Redesigning a minibinder against a LysR family regulator

The starting design is a 76-residue minibinder that lays a helix and a strand against a LysR family regulatory protein from Salinisphaera shabanensis. Every structure and binding outcome described here is a computed prediction, with no affinity measurement behind it.

Target sequence, possibly a single domain of the protein: MARERGVDIAIRYSPALPEADDGDVLVHEWVGAFASPAYLAGGVPIERADRLATRWPASRLAPIDWSTWQARADVGPLDDAKLRTFAHQQEVVQAALAGKGVALVSELLVADMVARGWLVAWRPDIRVPGHAYRLITGALNRRTRGVQRFTAWLQEALADD

Starting design: MSLLEFIFLLIDADFQENADSGEDTAELKIKIDDNGSLTLTIKTNGLEVTAKDYDNQEAFIEALRKAYQAKLKEQQ

This is the structural model for those sequences.
């Protein structure tokens, strides 16, 4: 995989349990619920809140959606009429920033926005385990200074979360 | 948005476009040259974005975002 000419490393999103030749886990994904402070100030309970998520694609990877969150949160039925789906997590995040509802998104995608106070975790005690990101370096690739610097930067950036 | 967050957004894009493939994975391929350039390639559609000088992350991320958005418009 990272053995292709012209590729120095790859980052792969894959099942959390390791498979042969899948590389070392770079980070395990966690998915949470996030909204703008303005949206949360309205005090709407989650059962009646506008909920935002991606449409889970056809995939062998187990879906991570609002039903997964509901099961972990042990909350009553969610109003399906309040669910809005998007093709990409970027769109979900932008809608949450605009105060359109509570986004179910990867913590990895919103860490900076949460640190800045633009999004706030709703029920931070409820975190849904996602899948894993793995770092793949090819045995045929040179361990150049650039690859070593980038790999070190990447691992350090994830450790600072 | 940090460079790290942009990398994960590209992998998410690959995952969303990987529907009906025989693979359970999404992947971002990265090439790093001696001039400090990064080339990021989305596995499924082969979309490539390149920017120089990743030590200046703000300008680097902006260049990557522009290139990515331009490539998406070409596909629509």
């Amino acid at each position: 995989m990272a053995r292709e000419r012209g590729v120095d490393i790859a980052i792969r999103y894959s099942p959390a349990l390791p498979e042969a030749d899948d590389g070392d886990v770079l980070v395990h994904e966690w998915v949470g619920a996030f909204a703008s402070p303005a949206y949360l100030a309205g005090g709407v309970p989650i059962e009646r809140a506008d909920r935002l998520a991606t449409r889970w694609p056809a995939s062998r990877l187990a879906p991570i959606d609002w039903s997964t969150w509901q099961a972990r949160a042990d909350v009553g039925p969610l109003d399906d009429a309040k669910l809005r789906t998007f093709a990409h997590q970027q769109e979900v995040v932008q809608a949450a920033l605009a105060g359109k509802g509570v986004a179910l998104v990867s913590e990895l995608l919103v860490a900076d926005m949460v640190a800045r106070g633009w999004l706030v975790a709703w029920r931070p005690d409820i975190r849904v385990p996602g899948h894993a990101y793995r770092l793949i370096t090819g045995a045929l690739n040179r361990r150049t200074r650039g690859v070593q610097r980038f790999t070190a930067w990447l691992q350090e950036a994830l450790a600072d979360d | 948005m940090s460079l790290l967050e942009f990398i994960f957004l590209l992998i998410d894009a690959d995952f969303q476009e990987n529907a009906d493939s025989g693979e359970d994975t999404a992947e971002l391929k990265i090439k790093i040259d001696d001039n400090g350039s990064l080339t990021l390639t989305i596995k499924t559609n082969g979309l490539e974005v390149t920017a120089k000088d990743y030590d200046n992350q703000e300008a680097f991320i902006e260049a990557l975002r522009k290139a990515y958005q331009a490539k998406l418009k070409e596909q629509q």

The binder's first helix sets F8 among target V27, L108, Y133 and L158, hydrogen bonds through D12 to target Q89, and rests F15 on the target loop spanning W56 to L61. Its first strand pairs with the target backbone between D8 and Y13, bringing binder I30 against F150 in the target's last helix. Each variant is made from the best design so far, the incumbent, and compared with it.

The first variant combines F8→W, T25→I and Q57→I. Binder F8 occupies its largely hydrophobic site, T25 on the first strand touches target R12 and S14, and Q57 in the second helix grazes target W153. Variant and incumbent are predicted to bind about equally well, so the incumbent stays. The new I57 meets target F150 and W153, but W8 loses target L158 and I25 loses target S14. Gains and losses may cancel.

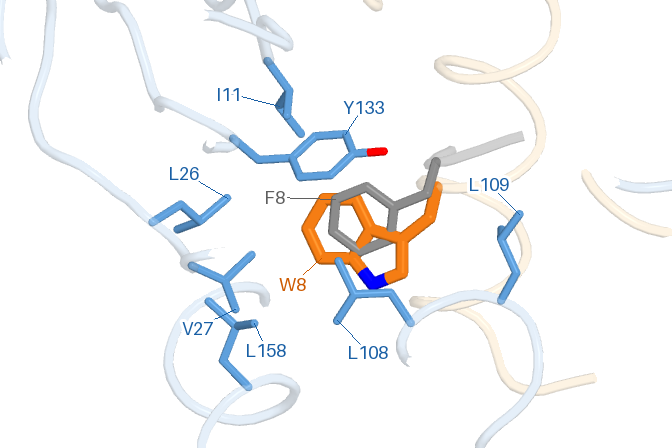
F8→W beside target V27, L108, Y133 and L158, with the old side chain gray, the new one orange and target residues blue. In every panel, a dashed line is a polar contact in that particular model; the discussion ignores those that don't recur across predictions.

The next replacements are F8→H, I30→N and Q57→E. Binder F8 and Q57 start as before, while I30 pairs with the backbone of target D8 and I9 and touches target I9, I11 and F150. Introducing the three greatly decreases predicted affinity. No reliable pose emerges. Making two hydrophobic contacts polar is a plausible cause, although the individual effects cannot be separated.

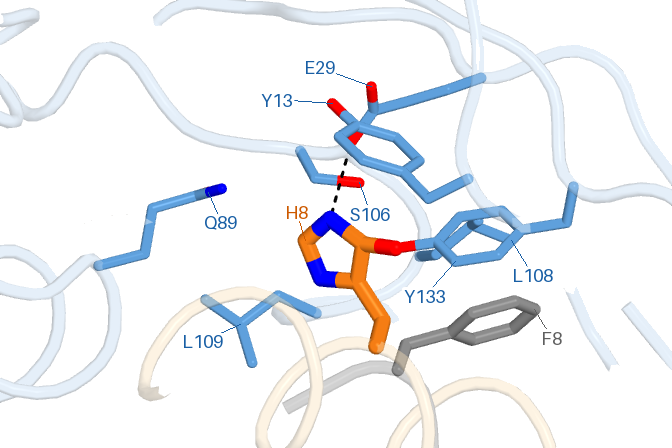
F8→H among target Q89, L108, L109 and Y133.

I30→Y alone puts an aromatic ring in place of the isoleucine lying between the target's strand and its F150. Once it is made, the modelled interaction is severely undermined. The pose shifts: Y30 lies against target G146 and V147, and the strand pairing slips, so that binder A26 bonds to target I11 instead of Y13. Tyrosine is probably too bulky for the original space.

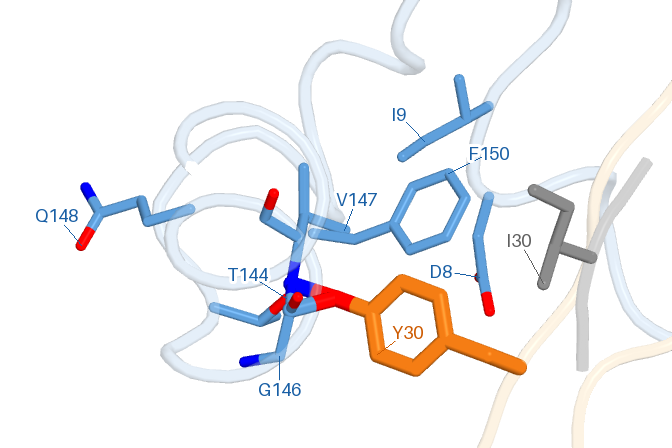
I30→Y near target I9, G146, V147 and F150, with the old binder laid onto the new pose.

Another variant carries F8→Y, D12→N and G22→P. Binder F8 sits by target V27 and L158, D12 bonds to both the backbone and side chain of target Q89, and loop residue G22 brushes target R60. Bearing these replacements, the binder is expected to bind less strongly. Y8 hydrogen bonds to target E29 and Q89 but leaves V27 and L158, while N12 touches target Q89 without bonding to it. Either change could account for the decline, and the proline may contribute.

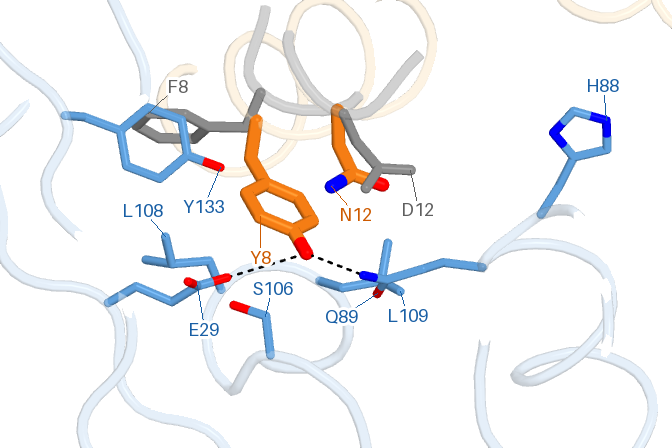
F8→Y and D12→N with target E29, Q89, L108 and Y133.

F15→Y, Q16→K and Y54→F alter both ends of the interface. In the first helix, F15 touches target Y13, W56, P57, S59 and L61, and Q16 touches target P57, A87 and H88. Binder loop residue Y54 only skims target G146, R149 and F150. Predicted binding moves upward, and this variant becomes the incumbent. Y15 adds a hydrogen bond to the backbone of target L61, K16 extends along target T54 to P57, and F54 settles against target F150 and W153. The strand pairing also shifts, joining binder A26 to target I11 and binder L28 to target I9. A hydroxyl may suit the target's loop better than its aromatic patch, but no single replacement can be credited.

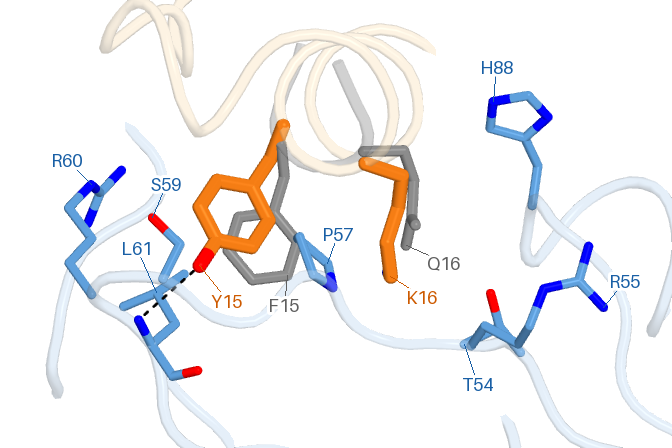
F15→Y and Q16→K with target T54, P57, L61 and H88.

L40→W enlarges a leucine on the binder's second strand that touches target F150. Set against the new incumbent, the variant is predicted to bind more weakly. W40 finds no lasting target contact, and binder L28 loses its packing against target I11. The indole may not fit where leucine did.

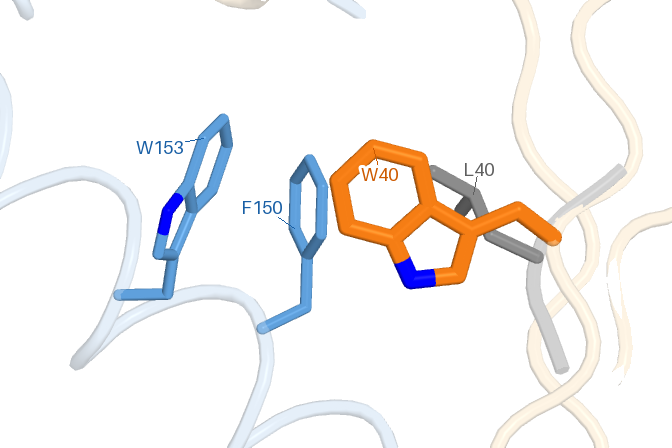
L40→W near target F150 and W153.

Y15→Q, E27→L and L38→Q come together. Binder Y15 holds the target loop around P57, E27 on the first strand touches target V7, and L38 on the second touches target G146 and F150. Introducing them sharply lowers predicted affinity. The complex cannot be placed with confidence. Losing both the ring at 15 and the hydrophobic side chain at 38 is a likely, though unproven, explanation.

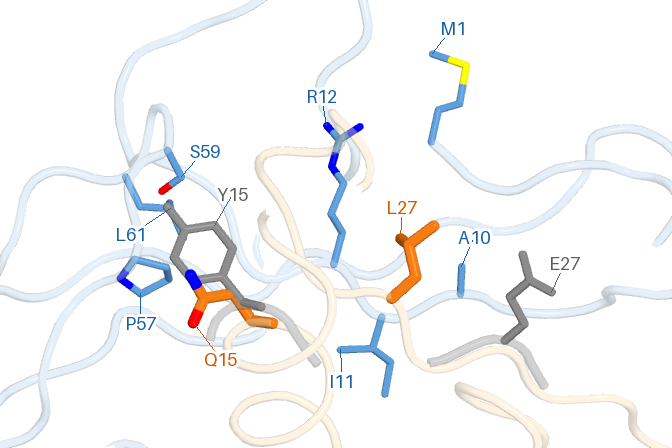
Y15→Q and E27→L with target R12, P57, S59 and L61.

The next variant has L3→I, K31→N and L40→Q. In the first helix L3 touches target W153; on the strands K31 has no stable target partner and L40 touches target F150. With these made, the computed interaction is weakened. I3 keeps its contact and N31 remains free, but Q40 scarcely reaches target F150. This suggests a loss of hydrophobic packing at 40, without isolating it.

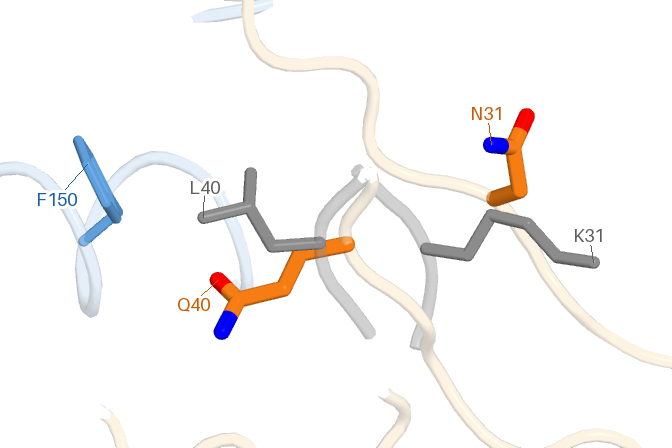
K31→N and L40→Q with target F150, the old binder laid onto the new pose.

M1→I changes the binder's first residue, whose backbone hydrogen bonds to target D112. Bearing it, the binder is predicted to bind far less strongly. I1 hardly meets target D112, and distant contacts change too, including loss of the bond from binder Y15 to target L61. A branched side chain might disturb the start of the helix, but the local contacts do not explain so large an effect.

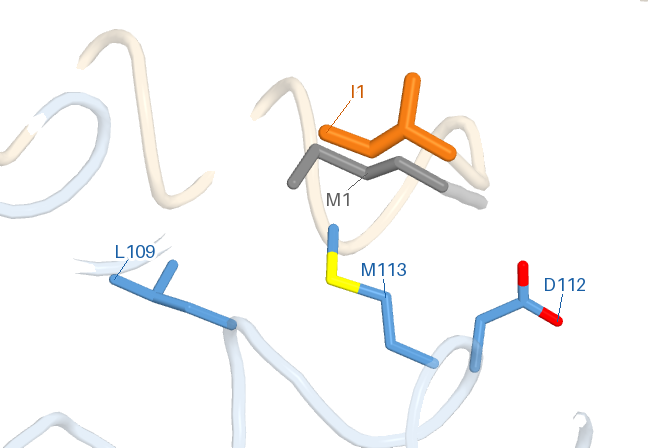
M1→I beside target L109, D112 and M113.

I30→D replaces a side chain that now rests against target I9, G146, V147 and F150. Modelled binding moves steeply downward, and no dependable pose is found. Burying a carboxylate among these nonpolar groups would probably strip it of water with little compensation.

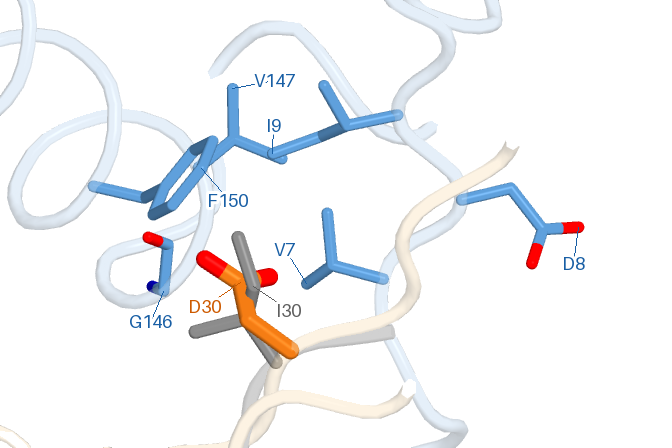
I30→D among target I9, G146, V147 and F150.

D24→P lies in the loop before the binder's first strand. The aspartate forms salt bridges with target R12 and R60 and a backbone hydrogen bond with target Y13. Compared with the incumbent, the variant is predicted to bind far more tightly, and it takes over. P24 gives up the salt bridges, keeps the backbone bond and nestles against target Y13 and L61. Proline restricts the backbone, so it may hold the strand's entrance in shape while adding packing worth more than the lost charge pairs.

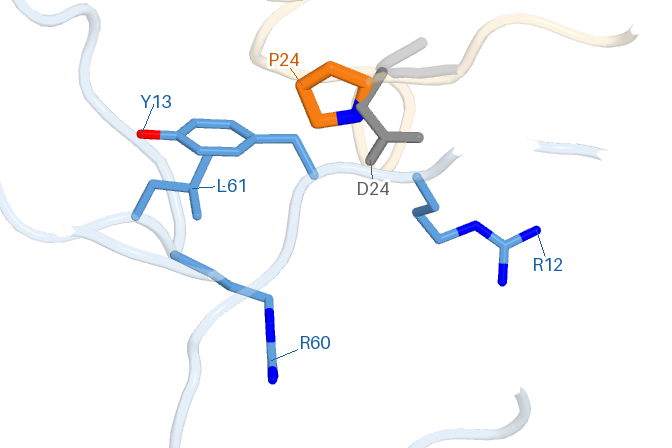
D24→P with target R12, Y13, R60 and L61.

On this background, I30→V trims one carbon from the side chain touching target I9, G146, V147 and F150. Introducing it decreases predicted affinity. V30 retains the backbone hydrogen bond to target D8 but no longer reaches target I9 or V147. With tyrosine and aspartate also disfavored, the site appears to select for size as well as hydrophobicity.

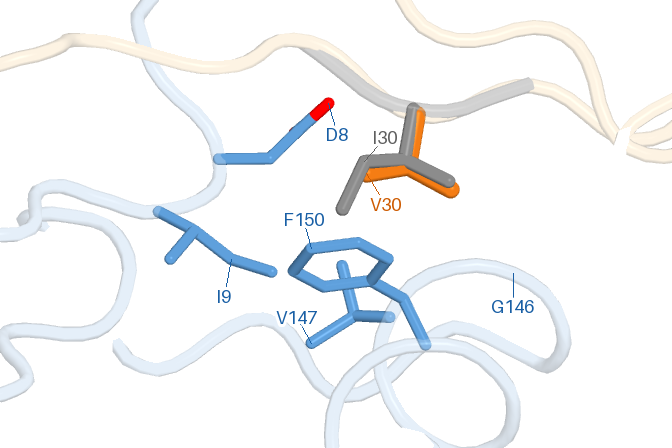
I30→V among target D8, I9, V147 and F150.

A13→E lengthens a residue of the first helix that only grazes target H88. Once it is made, the predicted interaction is greatly undermined. E13 lies against target H88 and no contact is lost, so the contacts do not explain the result. One possibility is unfavorable charge beside the binder's own D12, D14 and E17.

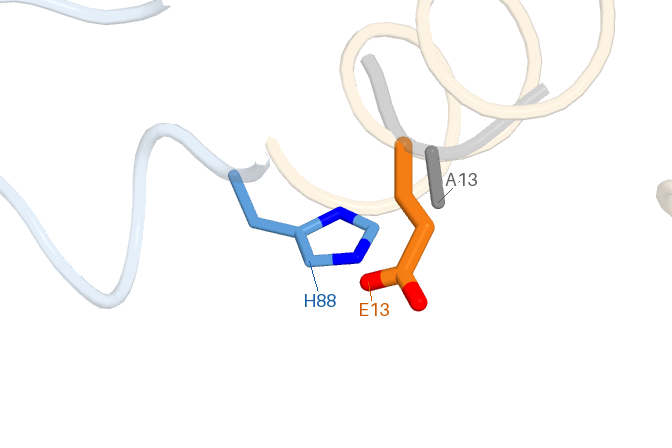
A13→E beside target H88.

D12→S shortens the neighboring residue, which hydrogen bonds to the backbone and side chain of target Q89. With this replacement, the binder is expected to bind much less strongly. S12 touches target Y13 instead, while binder Y15 and K16 lose packing against target L61 and P57, respectively. Asparagine also lost the bonds to target Q89, suggesting that they need both the reach and the charge of aspartate.

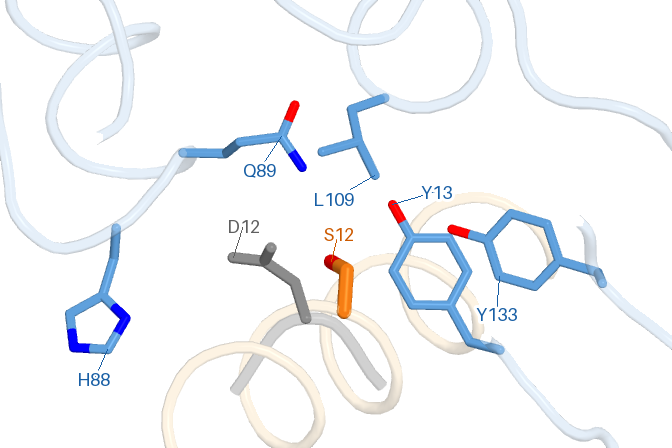
D12→S with target Y13, H88 and Q89.

A13→E and I30→V are then combined with K31→T. Binder A13 brushes target H88, I30 fills the site between target I9 and F150, and K31 has no persistent contact. Computed binding moves far downward. E13 again meets target H88, V30 again misses target I9 and V147, and T31 stays free. The first two were each unfavorable alone and probably suffice to explain this.

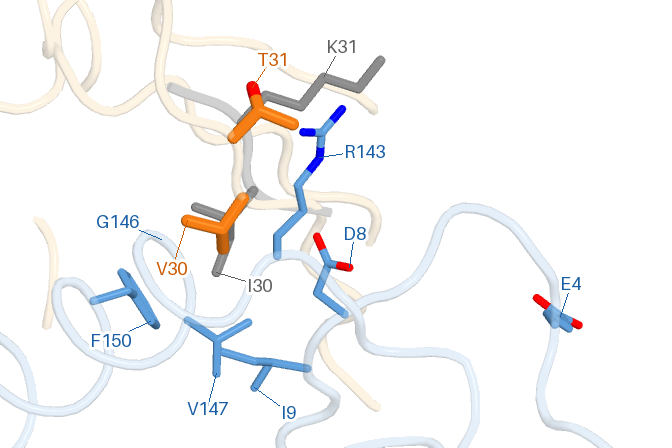
I30→V and K31→T with target D8, I9, G146 and F150.

F54→W enlarges the binder loop residue lying against target F150 and W153. Relative to the incumbent, the variant is predicted to bind far more weakly. W54 touches the same residues, so the contacts offer no explanation. The larger ring may strain the packing around it.

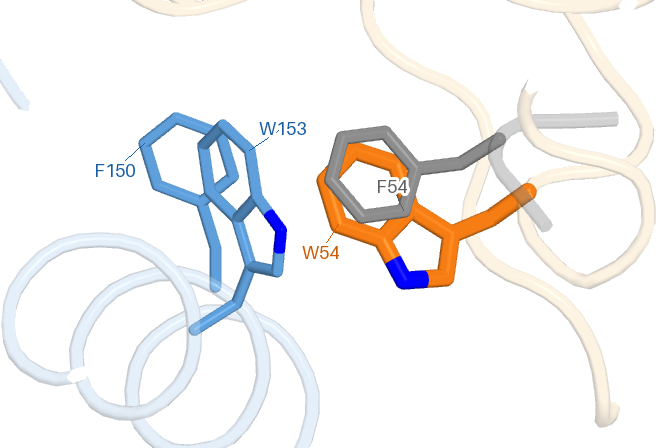
F54→W against target F150 and W153.

Another variant joins Y15→E, L28→I and S37→P. Binder Y15 covers target W56, P57 and L61 and hydrogen bonds to target P57 and S59. L28 pairs with target D8 and I9 and touches target F150, while S37 on the second strand skims target R149. Introducing the set decreases predicted affinity. E15 gains a salt bridge to target R60 but keeps only L61 of its former partners, I28 pairs with target I11 instead, and P37 has no stable contact. The salt bridge may be poor compensation for the ring, though the strand replacements could also be responsible.

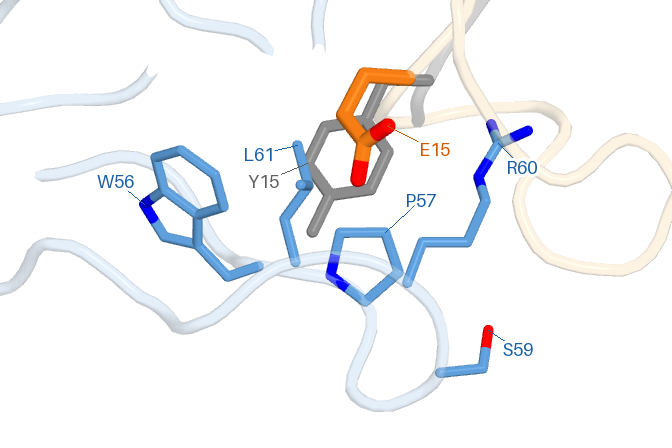
Y15→E with target W56, P57, S59, R60 and L61.

E27→D shortens a first-strand residue that forms a salt bridge with target R5 and touches target V7. Once it is made, the modelled interaction is roughly preserved, and the incumbent stays. D27 forms a salt bridge with target R12 instead, so one charge pair seems to stand in for another.

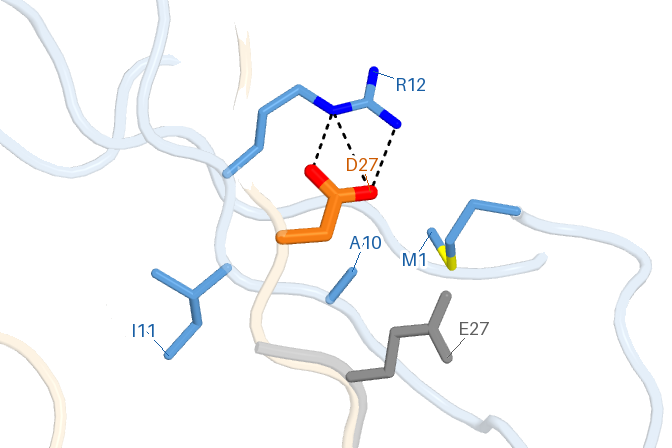
E27→D near target A10, I11 and R12, with the old binder laid onto the new pose.

The best design overall carries F15→Y, Q16→K, D24→P and Y54→F. It is predicted to bind far better than the starting design, with a confidently modelled interface.

Final design: MSLLEFIFLLIDADYKENADSGEPTAELKIKIDDNGSLTLTIKTNGLEVTAKDFDNQEAFIEALRKAYQAKLKEQQ

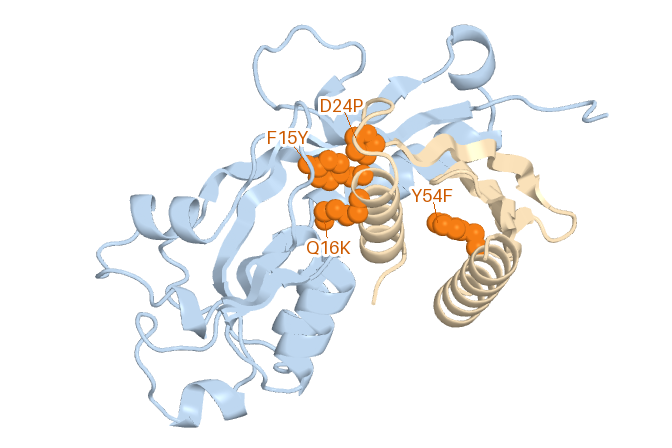
The whole final complex, with the target pale blue, the binder pale orange and side chains that differ from the start as orange spheres.

For this target, the predictions favor a helix with an aromatic residue at binder position 8 against target L108 and Y133, aspartate at 12 for target Q89, and alanine at 13. Tyrosine at 15 and lysine at 16 suit the target loop around P57, although their benefit appears only jointly with phenylalanine at 54. Proline at 24 is favored on its own evidence, leading into a strand that pairs with the target backbone and accepts either acidic residue at 27.

Around target F150 and W153, the predictions favor closely fitted hydrophobic side chains: isoleucine at binder position 30, leucine at 40, phenylalanine at 54 and, less certainly, leucines at 28 and 38. They disfavor larger rings at 30, 40 and 54, a smaller or charged residue at 30, serine at 12, glutamate at 13 and isoleucine in place of the first methionine.